The surface that this nanobody covered on its target, a DUF3788 domain-containing protein, was a stretch of β-strands bordered by a helix and the N-terminal loop. It offered exposed nonpolar side chains with charged residues around them. All structures and binding effects described here were computed, and none was measured.

Target sequence: MLTVIGTKAALWSEFRTYLATHYDHEPNLSIGKKEHDWTIRYRKSGKTLVTLSPEKNGFCVLVVLGKDEVTRAVEADLNPYVKHIFETAKQYHDGRWLWIRPRNKKDIESIKTLLRVKKRPKMTSEK

Starting nanobody: QVQLQESGGGLVQPGGSLRLSCAASGRTDGILLMSWFRQAPGKEREFVAVAAIILDRTFYADSVQGRFTVSRDDAKNTVYLQMNSLKPEDTAVYYCAIGRFGDSGRLKFYWGQGTQVTVSA

A model of the two together, with the target as the first chain:
């Protein structure tokens, strides 16, 4: 099952478990008009927290930050890789789009930090 | 590379049930999605249901939610669509579609030939 993501399967599983444990957003398969327009969007009340795109030997995480969220993210403790993506991403009308391909656990921890800036986790254990 | 064999279509009365099957053969490693689409005469092909293997979850179009159930048998590389409480609006050619990574690393879909479902009094 996870063999299609290859060497990043452990990161994929860890991140999905984190989302399920700390957020109420449910994964939804987003299907566009074209057969290759498939993504996994974690959504609640019409809002998307994060988007996942499986890739051969990895996956891409899309986090979209609004203007207030960008301001708060400046102060976030992000590792150099994720910080560079944050600093160099273009600002669009609907937000700053962060396309992050996690390489290791430190990258995942930075993505979790960005999600906490965007939306407070549930009142359960969030460590 | 992937061959798909659909079966189970037919003529059924409103309120009736049908079960569609789609068996995948050939290059079946790395399948991420096993799905069903349909196309009524004069309409665009539309999504019906998917077994999203990558998520261990199923998803449905609003129009079939609660009436259709997608399931799979991994040993046979087969996806099923159980269709209950059928309505005339469900009349269409039903297509199996299997999503897996192509050589480019991008998700690619392979399509079956379709099986006709007709719901008529």
């Amino acid at each position: 099952m996870l063999t299609v993501i290859g060497t990043k399967a452990a990161l994929w599983s860890e991140f999905r478990t984190y989302l399920a444990t700390h957020y109420d957003h449910e994964p939804n398969l987003s299907i566009g008009k074209k057969e290759h327009d498939w993504t996994i969007r974690y959504r609640k009340s019409g809002k998307t927290l994060v988007t996942l795109s499986p890739e051969k030997n990895g996956f891409c995480v899309l986090v979209v930050l609004g203007k207030d969220e960008v301001t708060r993210a400046v102060e976030a403790d992000l590792n150099p890789y994720v910080k560079h993506i944050f600093e160099t991403a273009k600002q669009y009308h609907d937000g700053r789009w962060l396309w992050i391909r996690p390489r290791n656990k430190k990258d995942i921890e930075s993505i979790k930090t960005l999600l906490r800036v965007k939306k407070r986790p549930k009142m359960t254990s969030e460590k | 590379q992937v061959q798909l064999q659909e079966s189970g279509g037919g003529l059924v009365q409103p309120g009736g049930s049908l079960r569609l099957s789609c068996a995948a053969s050939g290059r079946t490693d790395g399948i991420l999605l096993m799905s069903w689409f349909r196309q009524a005469p004069g309409k665009e092909r539309e999504f019906v249901a998917v077994a999203a293997i990558i998520l261990d979850r199923t998803f449905y179009a609003d129009s079939v939610q609660g009436r259709f159930t997608v399931s799979r048998d991994d040993a046979k590389n087969t996806v099923y669509l159980q269709m209950n409480s059928l309505k005339p609006e469900d009349t269409a050619v039903y297509y199996c579609a299997i999503g897996r990574f192509g050589d480019s690393g991008r998700l690619k879909f392979y399509w079956g030939q379709g099986t006709q479902v007709t719901v008529s009094a």

Residues named below belong to the binder unless marked as the target's. At the start, Leu33 of CDR1, framework Phe37, and Leu107 and Phe109 of CDR3 gathered around target Trp38. CDR2 lay across the helix and neighbouring strands, where Arg57 formed a salt bridge with target Glu26. Each design was made from the best sequence so far, called the parent sequence.

## Design 1: position 103

With lysine in place of Asp103 in CDR3, the nanobody was predicted to keep about the affinity of the parent sequence. The aspartate had only grazed target Lys56, and the lysine found no lasting partner, although Lys108 came to rest against target Glu35. Charge probably mattered little at so loosely engaged a position. The substitution was not kept.

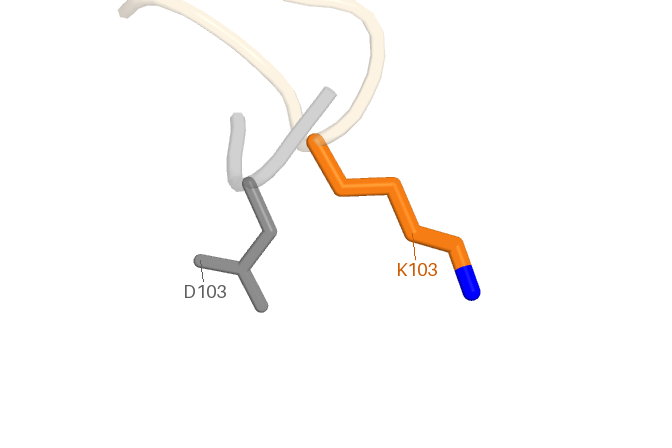
Lysine (orange) in place of Asp103 (gray), with no target residue (blue in other close-ups) near enough to be drawn. Throughout, dashed lines are the polar contacts of just the one model drawn; the text follows the consensus of the predictions, so the two can differ.

## Design 2: positions 31, 55 and 101

With leucine in place of Ile31, threonine in place of Leu55 and aspartate in place of Phe101, affinity was estimated to be far lower. Ile31 had been marginal, but Leu55 had lain against target Arg16 and Ile40, and Phe101 against target Val4, Pro54, Glu55 and Lys56. The variant could not be placed reliably. Lost nonpolar surface, or a carboxylate near target Glu55, may have contributed.

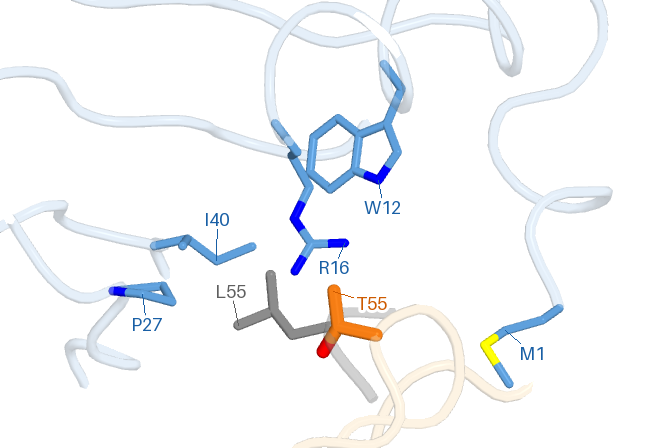
Threonine in place of Leu55, laid onto the parent's pose, with target Trp12, Arg16, Pro27 and Ile40.

## Design 3: positions 59, 107 and 109

The design with isoleucine in place of both Phe59 and Leu107, and serine in place of Phe109, lost to the parent sequence on predicted affinity. Phe59 in CDR2 had covered target Pro27, Asn28 and Leu29, while the other two had flanked target Trp38. No dependable complex emerged, but removing two aromatic rings plausibly left the strands less well covered.

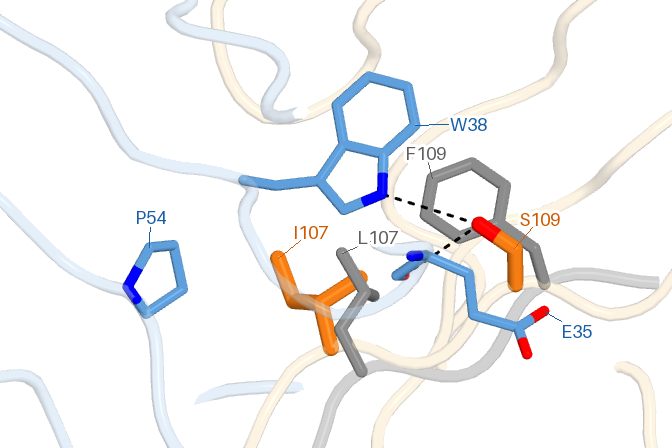
Isoleucine in place of Leu107 and serine in place of Phe109, with target Glu35, Trp38 and Pro54.

## Design 4: positions 53, 101 and 106

A variant with threonine in place of Ile53, leucine in place of Phe101 and tryptophan in place of Arg106 was predicted to bind less tightly. Only Phe101 had been well engaged: Ile53 had lacked a steady partner, and Arg106 had just brushed target His36. With the new binding geometry uncertain, the loss could not be traced to one substitution.

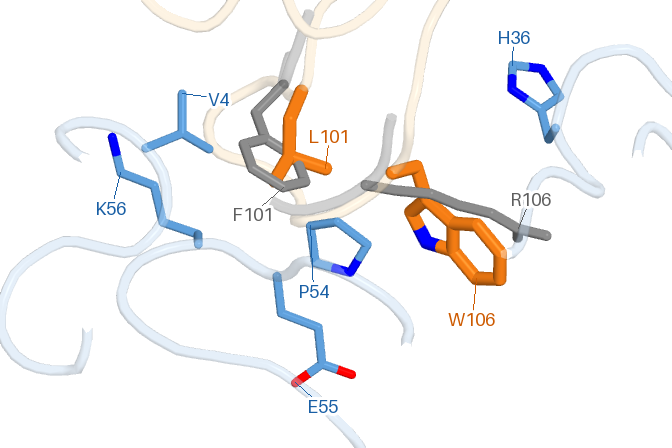
Leucine in place of Phe101 and tryptophan in place of Arg106, with target Val4, His36, Pro54, Glu55 and Lys56.

## Design 5: position 107

With serine in place of Leu107 in CDR3, computed affinity was higher. Leucine had simply leaned on target Trp38. Serine kept that contact, reached target His36 and hydrogen-bonded to the backbone of target Trp38, while its own backbone paired with that of target Asp37. Nearby, Arg106 gained a salt bridge with target Glu35. The smaller, polar residue apparently let the loop approach the strand's backbone. This design became the parent sequence.

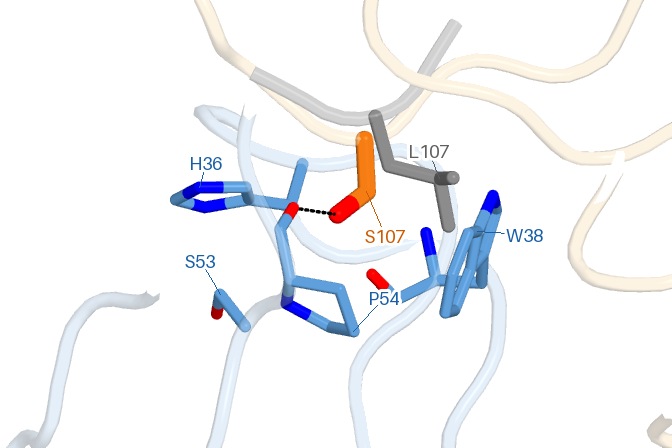
Serine in place of Leu107, the old binder laid onto the new pose, with target His36, Trp38, Ser53 and Pro54.

## Design 6: positions 53, 55 and 108

Together, phenylalanine in place of Ile53, serine in place of Leu55 and histidine in place of Lys108 were very harmful to predicted binding. Ile53 had touched target Met1, Leu55 had nestled among target Arg16, Pro27 and Ile40, and the Lys108 backbone had hydrogen-bonded to target Trp38. No trustworthy pose resulted. As in design 2, a small polar residue at position 55 was one suspect.

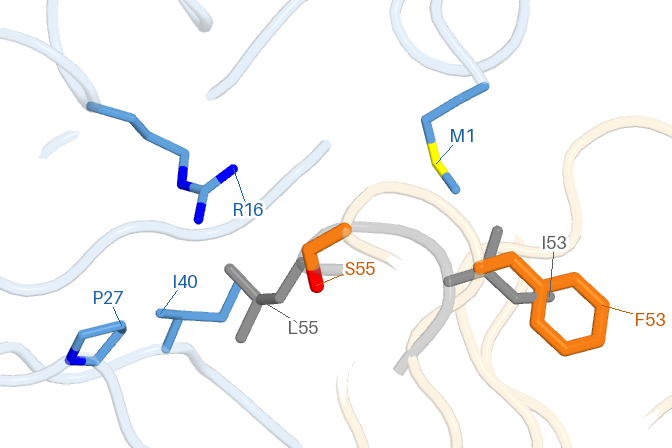
Serine in place of Leu55 and phenylalanine in place of Ile53, laid onto the parent's pose, with target Met1, Arg16, Pro27 and Ile40.

## Design 7: positions 101, 103 and 105

With threonine in place of Phe101, lysine in place of Asp103 and glutamine in place of Gly105, all in CDR3, the nanobody was expected to gain affinity. The pose shifted. Where glycine had scarcely met the target, Gln105 rested on target Trp99 and hydrogen-bonded through its backbone to target Ser53. Thr101 retained only target Glu55 among the phenylalanine's partners, and Lys103 stayed free. The new contacts may have outweighed the lost ring, though no substitution could be credited alone. All three entered the parent sequence.

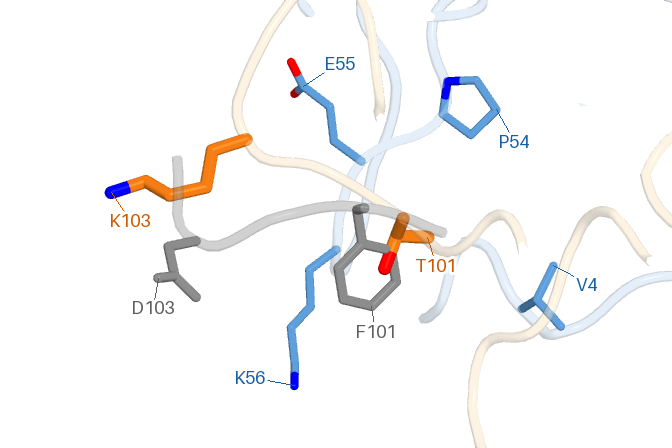
Threonine in place of Phe101 and lysine in place of Asp103, with target Val4, Pro54, Glu55 and Lys56.

## Design 8: positions 33, 50 and 101

For tyrosine in place of Leu33, arginine in place of Val50 and asparagine in place of Thr101, estimated affinity fell far below that of the parent sequence. Leu33 and Val50 had shared target Leu29, a nonpolar patch probably ill suited to a bulky ring or a long charged chain. No reliable structure was available to confirm this.

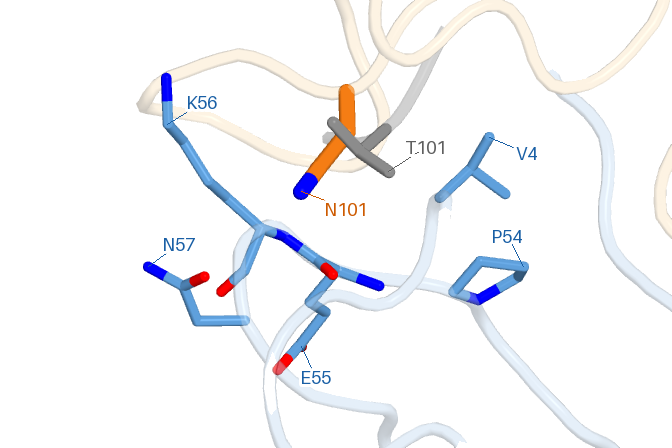
Asparagine in place of Thr101, laid onto the parent's pose, with target Val4, Pro54, Glu55 and Lys56.

## Design 9: position 33

Isoleucine in place of Leu33 in CDR1 lost heavily to the parent sequence on modelled affinity. Both isomers touched target Leu29 and Trp38, so the local contacts did not explain the result. Elsewhere, Phe37 left target His36, and hydrogen bonds to target Arg16 and Asp37 disappeared. Branching nearer the backbone may have disturbed how this particular parent sat.

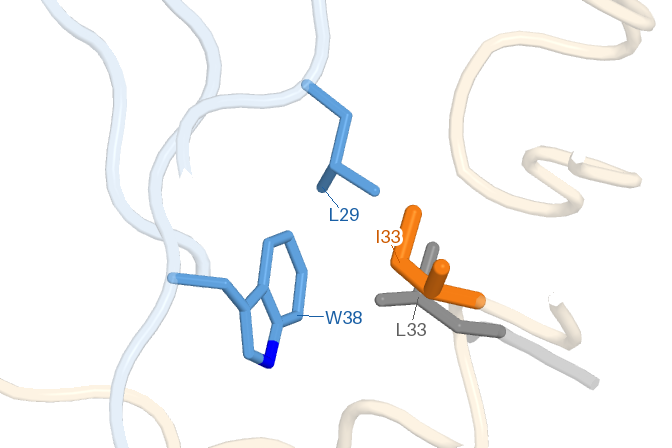
Isoleucine in place of Leu33, with target Leu29 and Trp38.

## Design 10: position 102

With serine in place of Gly102 in CDR3, the nanobody was predicted to bind about as tightly as the parent sequence. Glycine had skimmed target Pro54, Glu55 and Lys56, and serine held no steady contact. Arg106 let go of target Asp37 and Thr39, apparently at little cost. Glycine was retained.

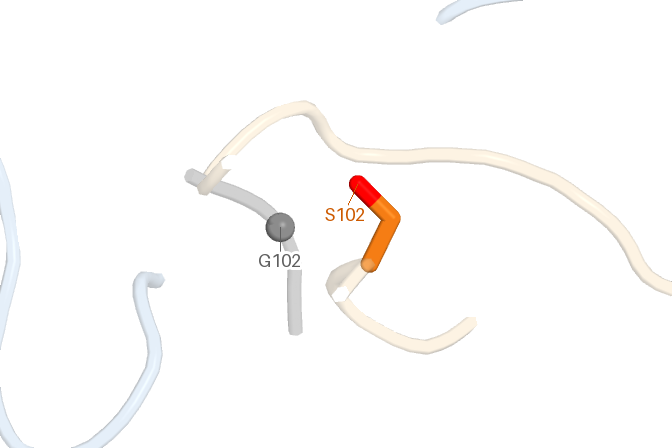
Serine in place of Gly102, with no target residue near enough to be drawn.

## Design 11: positions 32, 33 and 105

With methionine in place of Leu32, isoleucine in place of Leu33 and leucine in place of Gln105, computed affinity was lower. Methionine kept target Val4, Trp38 and Pro54 as neighbours and added target Ile5. Leu105 lay against target Ser53, Cys60 and Trp99 but lacked the earlier backbone hydrogen bond. The loss was milder than with Ile33 alone, suggesting that its companions partly compensated.

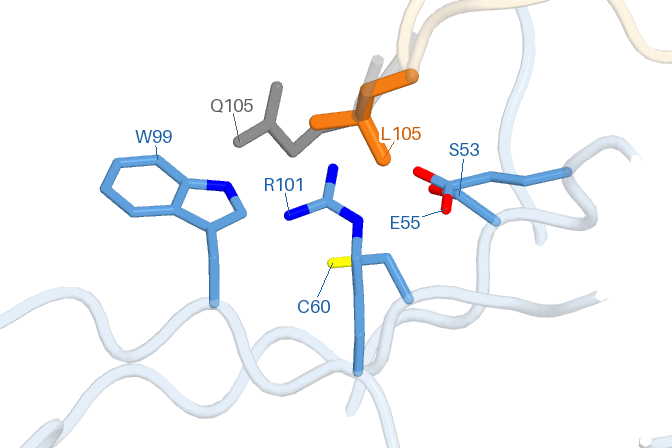
Leucine in place of Gln105, with target Ser53, Glu55, Cys60, Trp99 and Arg101.

## Design 12: positions 54, 55 and 59

Arginine in place of both Ile54 and Leu55, with tyrosine in place of Phe59, was severely harmful to predicted binding. These CDR2 residues had covered largely nonpolar ground, Ile54 fitting among target Leu2, Trp12, Ile40 and Pro54. The variant had no well-defined pose. Burying positive charges there, close to target Arg16, was a likely penalty.

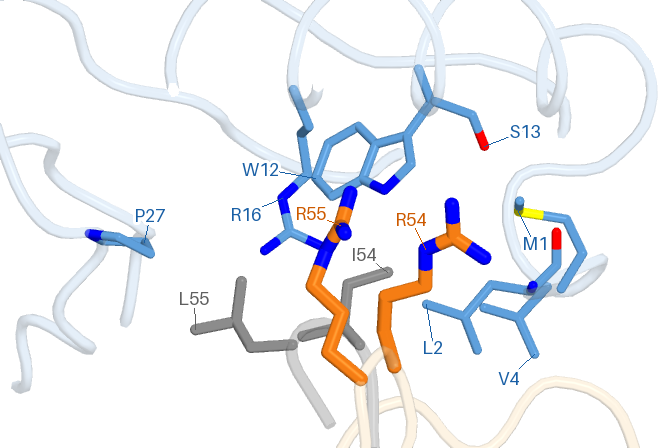
Arginine in place of Ile54 and Leu55, laid onto the parent's pose, with target Leu2, Val4, Trp12, Arg16 and Pro27.

## Design 13: position 32

With alanine in place of Leu32 in CDR1, the nanobody was expected to keep roughly the same affinity. Alanine still met target Trp38 but no longer reached target Val4 or Pro54. Ile54 took up target Val4, and Gly102 paired with the backbone of target Lys56, perhaps offsetting hydrogen bonds lost elsewhere. The parent sequence was unchanged.

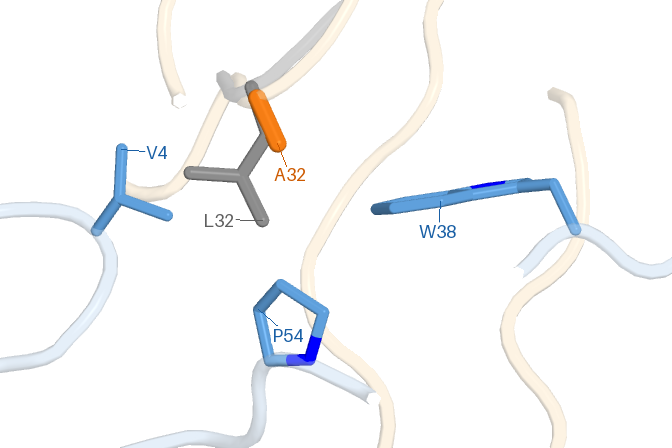
Alanine in place of Leu32, with target Val4, Trp38 and Pro54.

## Design 14: position 32

With arginine in place of Leu32, affinity was estimated to be far lower than that of the parent sequence. No credible complex was obtained. Since alanine had been tolerated, the likely cause was less the removal of leucine than the arrival of a large charged group among target Val4, Trp38 and Pro54.

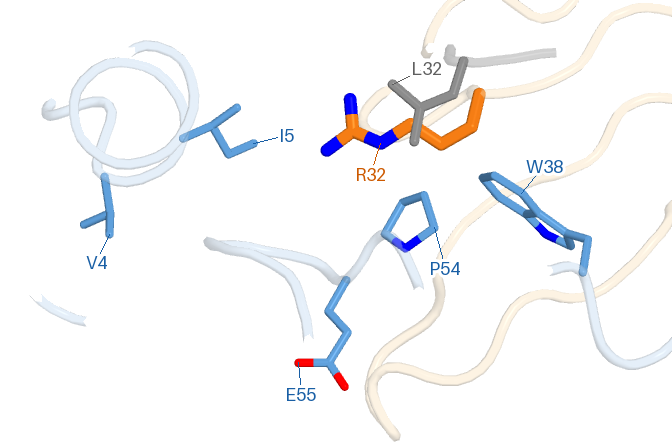
Arginine in place of Leu32, with target Val4, Ile5, Trp38, Pro54 and Glu55.

## Design 15: positions 53, 101 and 107

The design with asparagine in place of Ile53, proline in place of Thr101 and isoleucine in place of Ser107 lost by a wide margin on predicted affinity. Ile53 had been peripheral, Thr101 had touched target Glu55, and Ser107 had paired backbone to backbone with target Trp38. The new arrangement was unresolved, but a rigid proline and renewed bulk at position 107 could each have held CDR3 off the strand.

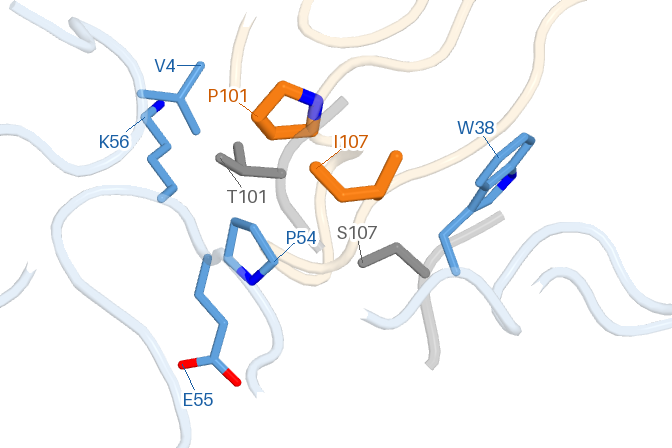
Isoleucine in place of Ser107 and proline in place of Thr101, with target Val4, Trp38, Pro54, Glu55 and Lys56.

## Design 16: positions 33, 50 and 109

A variant with tryptophan in place of Leu33, arginine in place of Val50 and isoleucine in place of Phe109 was predicted to bind far less tightly. Like design 8, it brought bulk and charge to positions facing target Leu29. It also removed the ring that had spanned target Ile31, His36 and Trp38. Any of these changes may have hurt, and the pose was too uncertain to distinguish them.

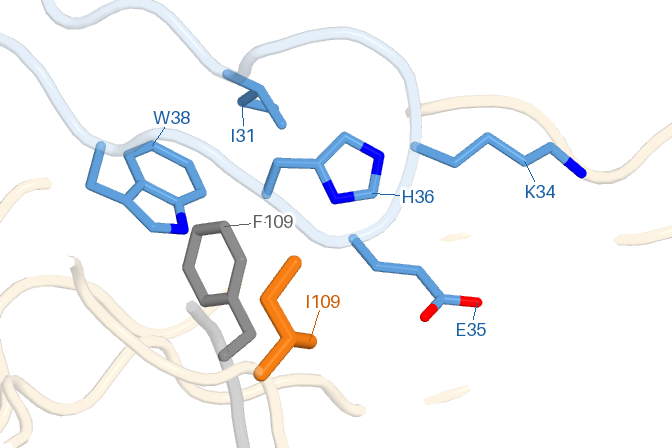
Isoleucine in place of Phe109, with target Ile31, Lys34, Glu35, His36 and Trp38.

## Design 17: positions 32, 33 and 99

With alanine in place of Leu32, isoleucine in place of Leu33 and serine in place of Gly99, computed affinity was far higher. Gly99 in CDR3 had hardly reached target Trp38, whereas serine lay against it and hydrogen-bonded to it. Ala32 and Ile33 now touched only that tryptophan. The pose shifted, Gly30 paired with the backbone of target Val4, and the backbone hydrogen bond of Ile54 moved from target Arg16 to target Trp12.

Alone, Ala32 had been neutral and Ile33 very damaging in the predictions, and Ser99 was never tried separately. The gain therefore belonged to the combination, in which a slimmer CDR1 perhaps made room for the serine. All three substitutions were kept.

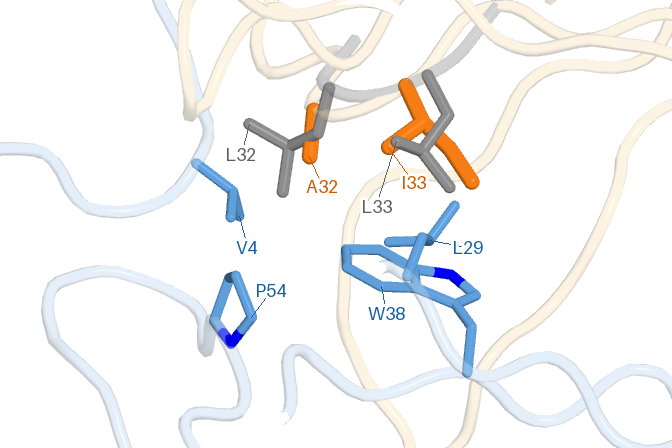
Alanine in place of Leu32 and isoleucine in place of Leu33, with target Val4, Leu29, Trp38 and Pro54.

## The resulting interface

Design 17 was the best overall, with a confidently modelled interface and predicted binding far better than at the start. It carried Ala32, Ile33, Ser99, Thr101, Lys103, Gln105 and Ser107.

Final nanobody: QVQLQESGGGLVQPGGSLRLSCAASGRTDGIAIMSWFRQAPGKEREFVAVAAIILDRTFYADSVQGRFTVSRDDAKNTVYLQMNSLKPEDTAVYYCAISRTGKSQRSKFYWGQGTQVTVSA

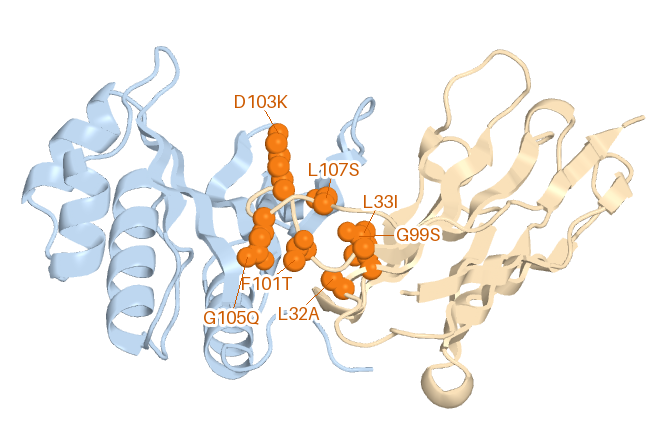
The final complex, with the target pale blue, the binder pale orange and the side chains that differ from the start as orange spheres.

The predictions favored a binder that surrounded target Trp38 with compact side chains: nonpolar at positions 32 and 33, and small and able to hydrogen-bond at 99 and 107, with aromatic Phe109 alongside. These choices were interdependent, and isoleucine at 33 was favored only in company with Ala32 and Ser99. The predictions also favored a polar CDR3 lying close enough for its backbone to hydrogen-bond to target Trp38, Ser53 and Pro54.

In CDR2, the favored designs kept aliphatic Val50, Ile54 and Leu55 and aromatic Phe59 over target Trp12, Pro27, Leu29 and Ile40, with Arg57 paired to target Glu26. The clearest thing to avoid was arginine at 32. On the weaker evidence of combined substitutions, the predictions also disfavored arginine at 50, 54 or 55, small polar residues at 55, large aromatics at 33, proline at 101, isoleucine at 107 and loss of the ring at 109.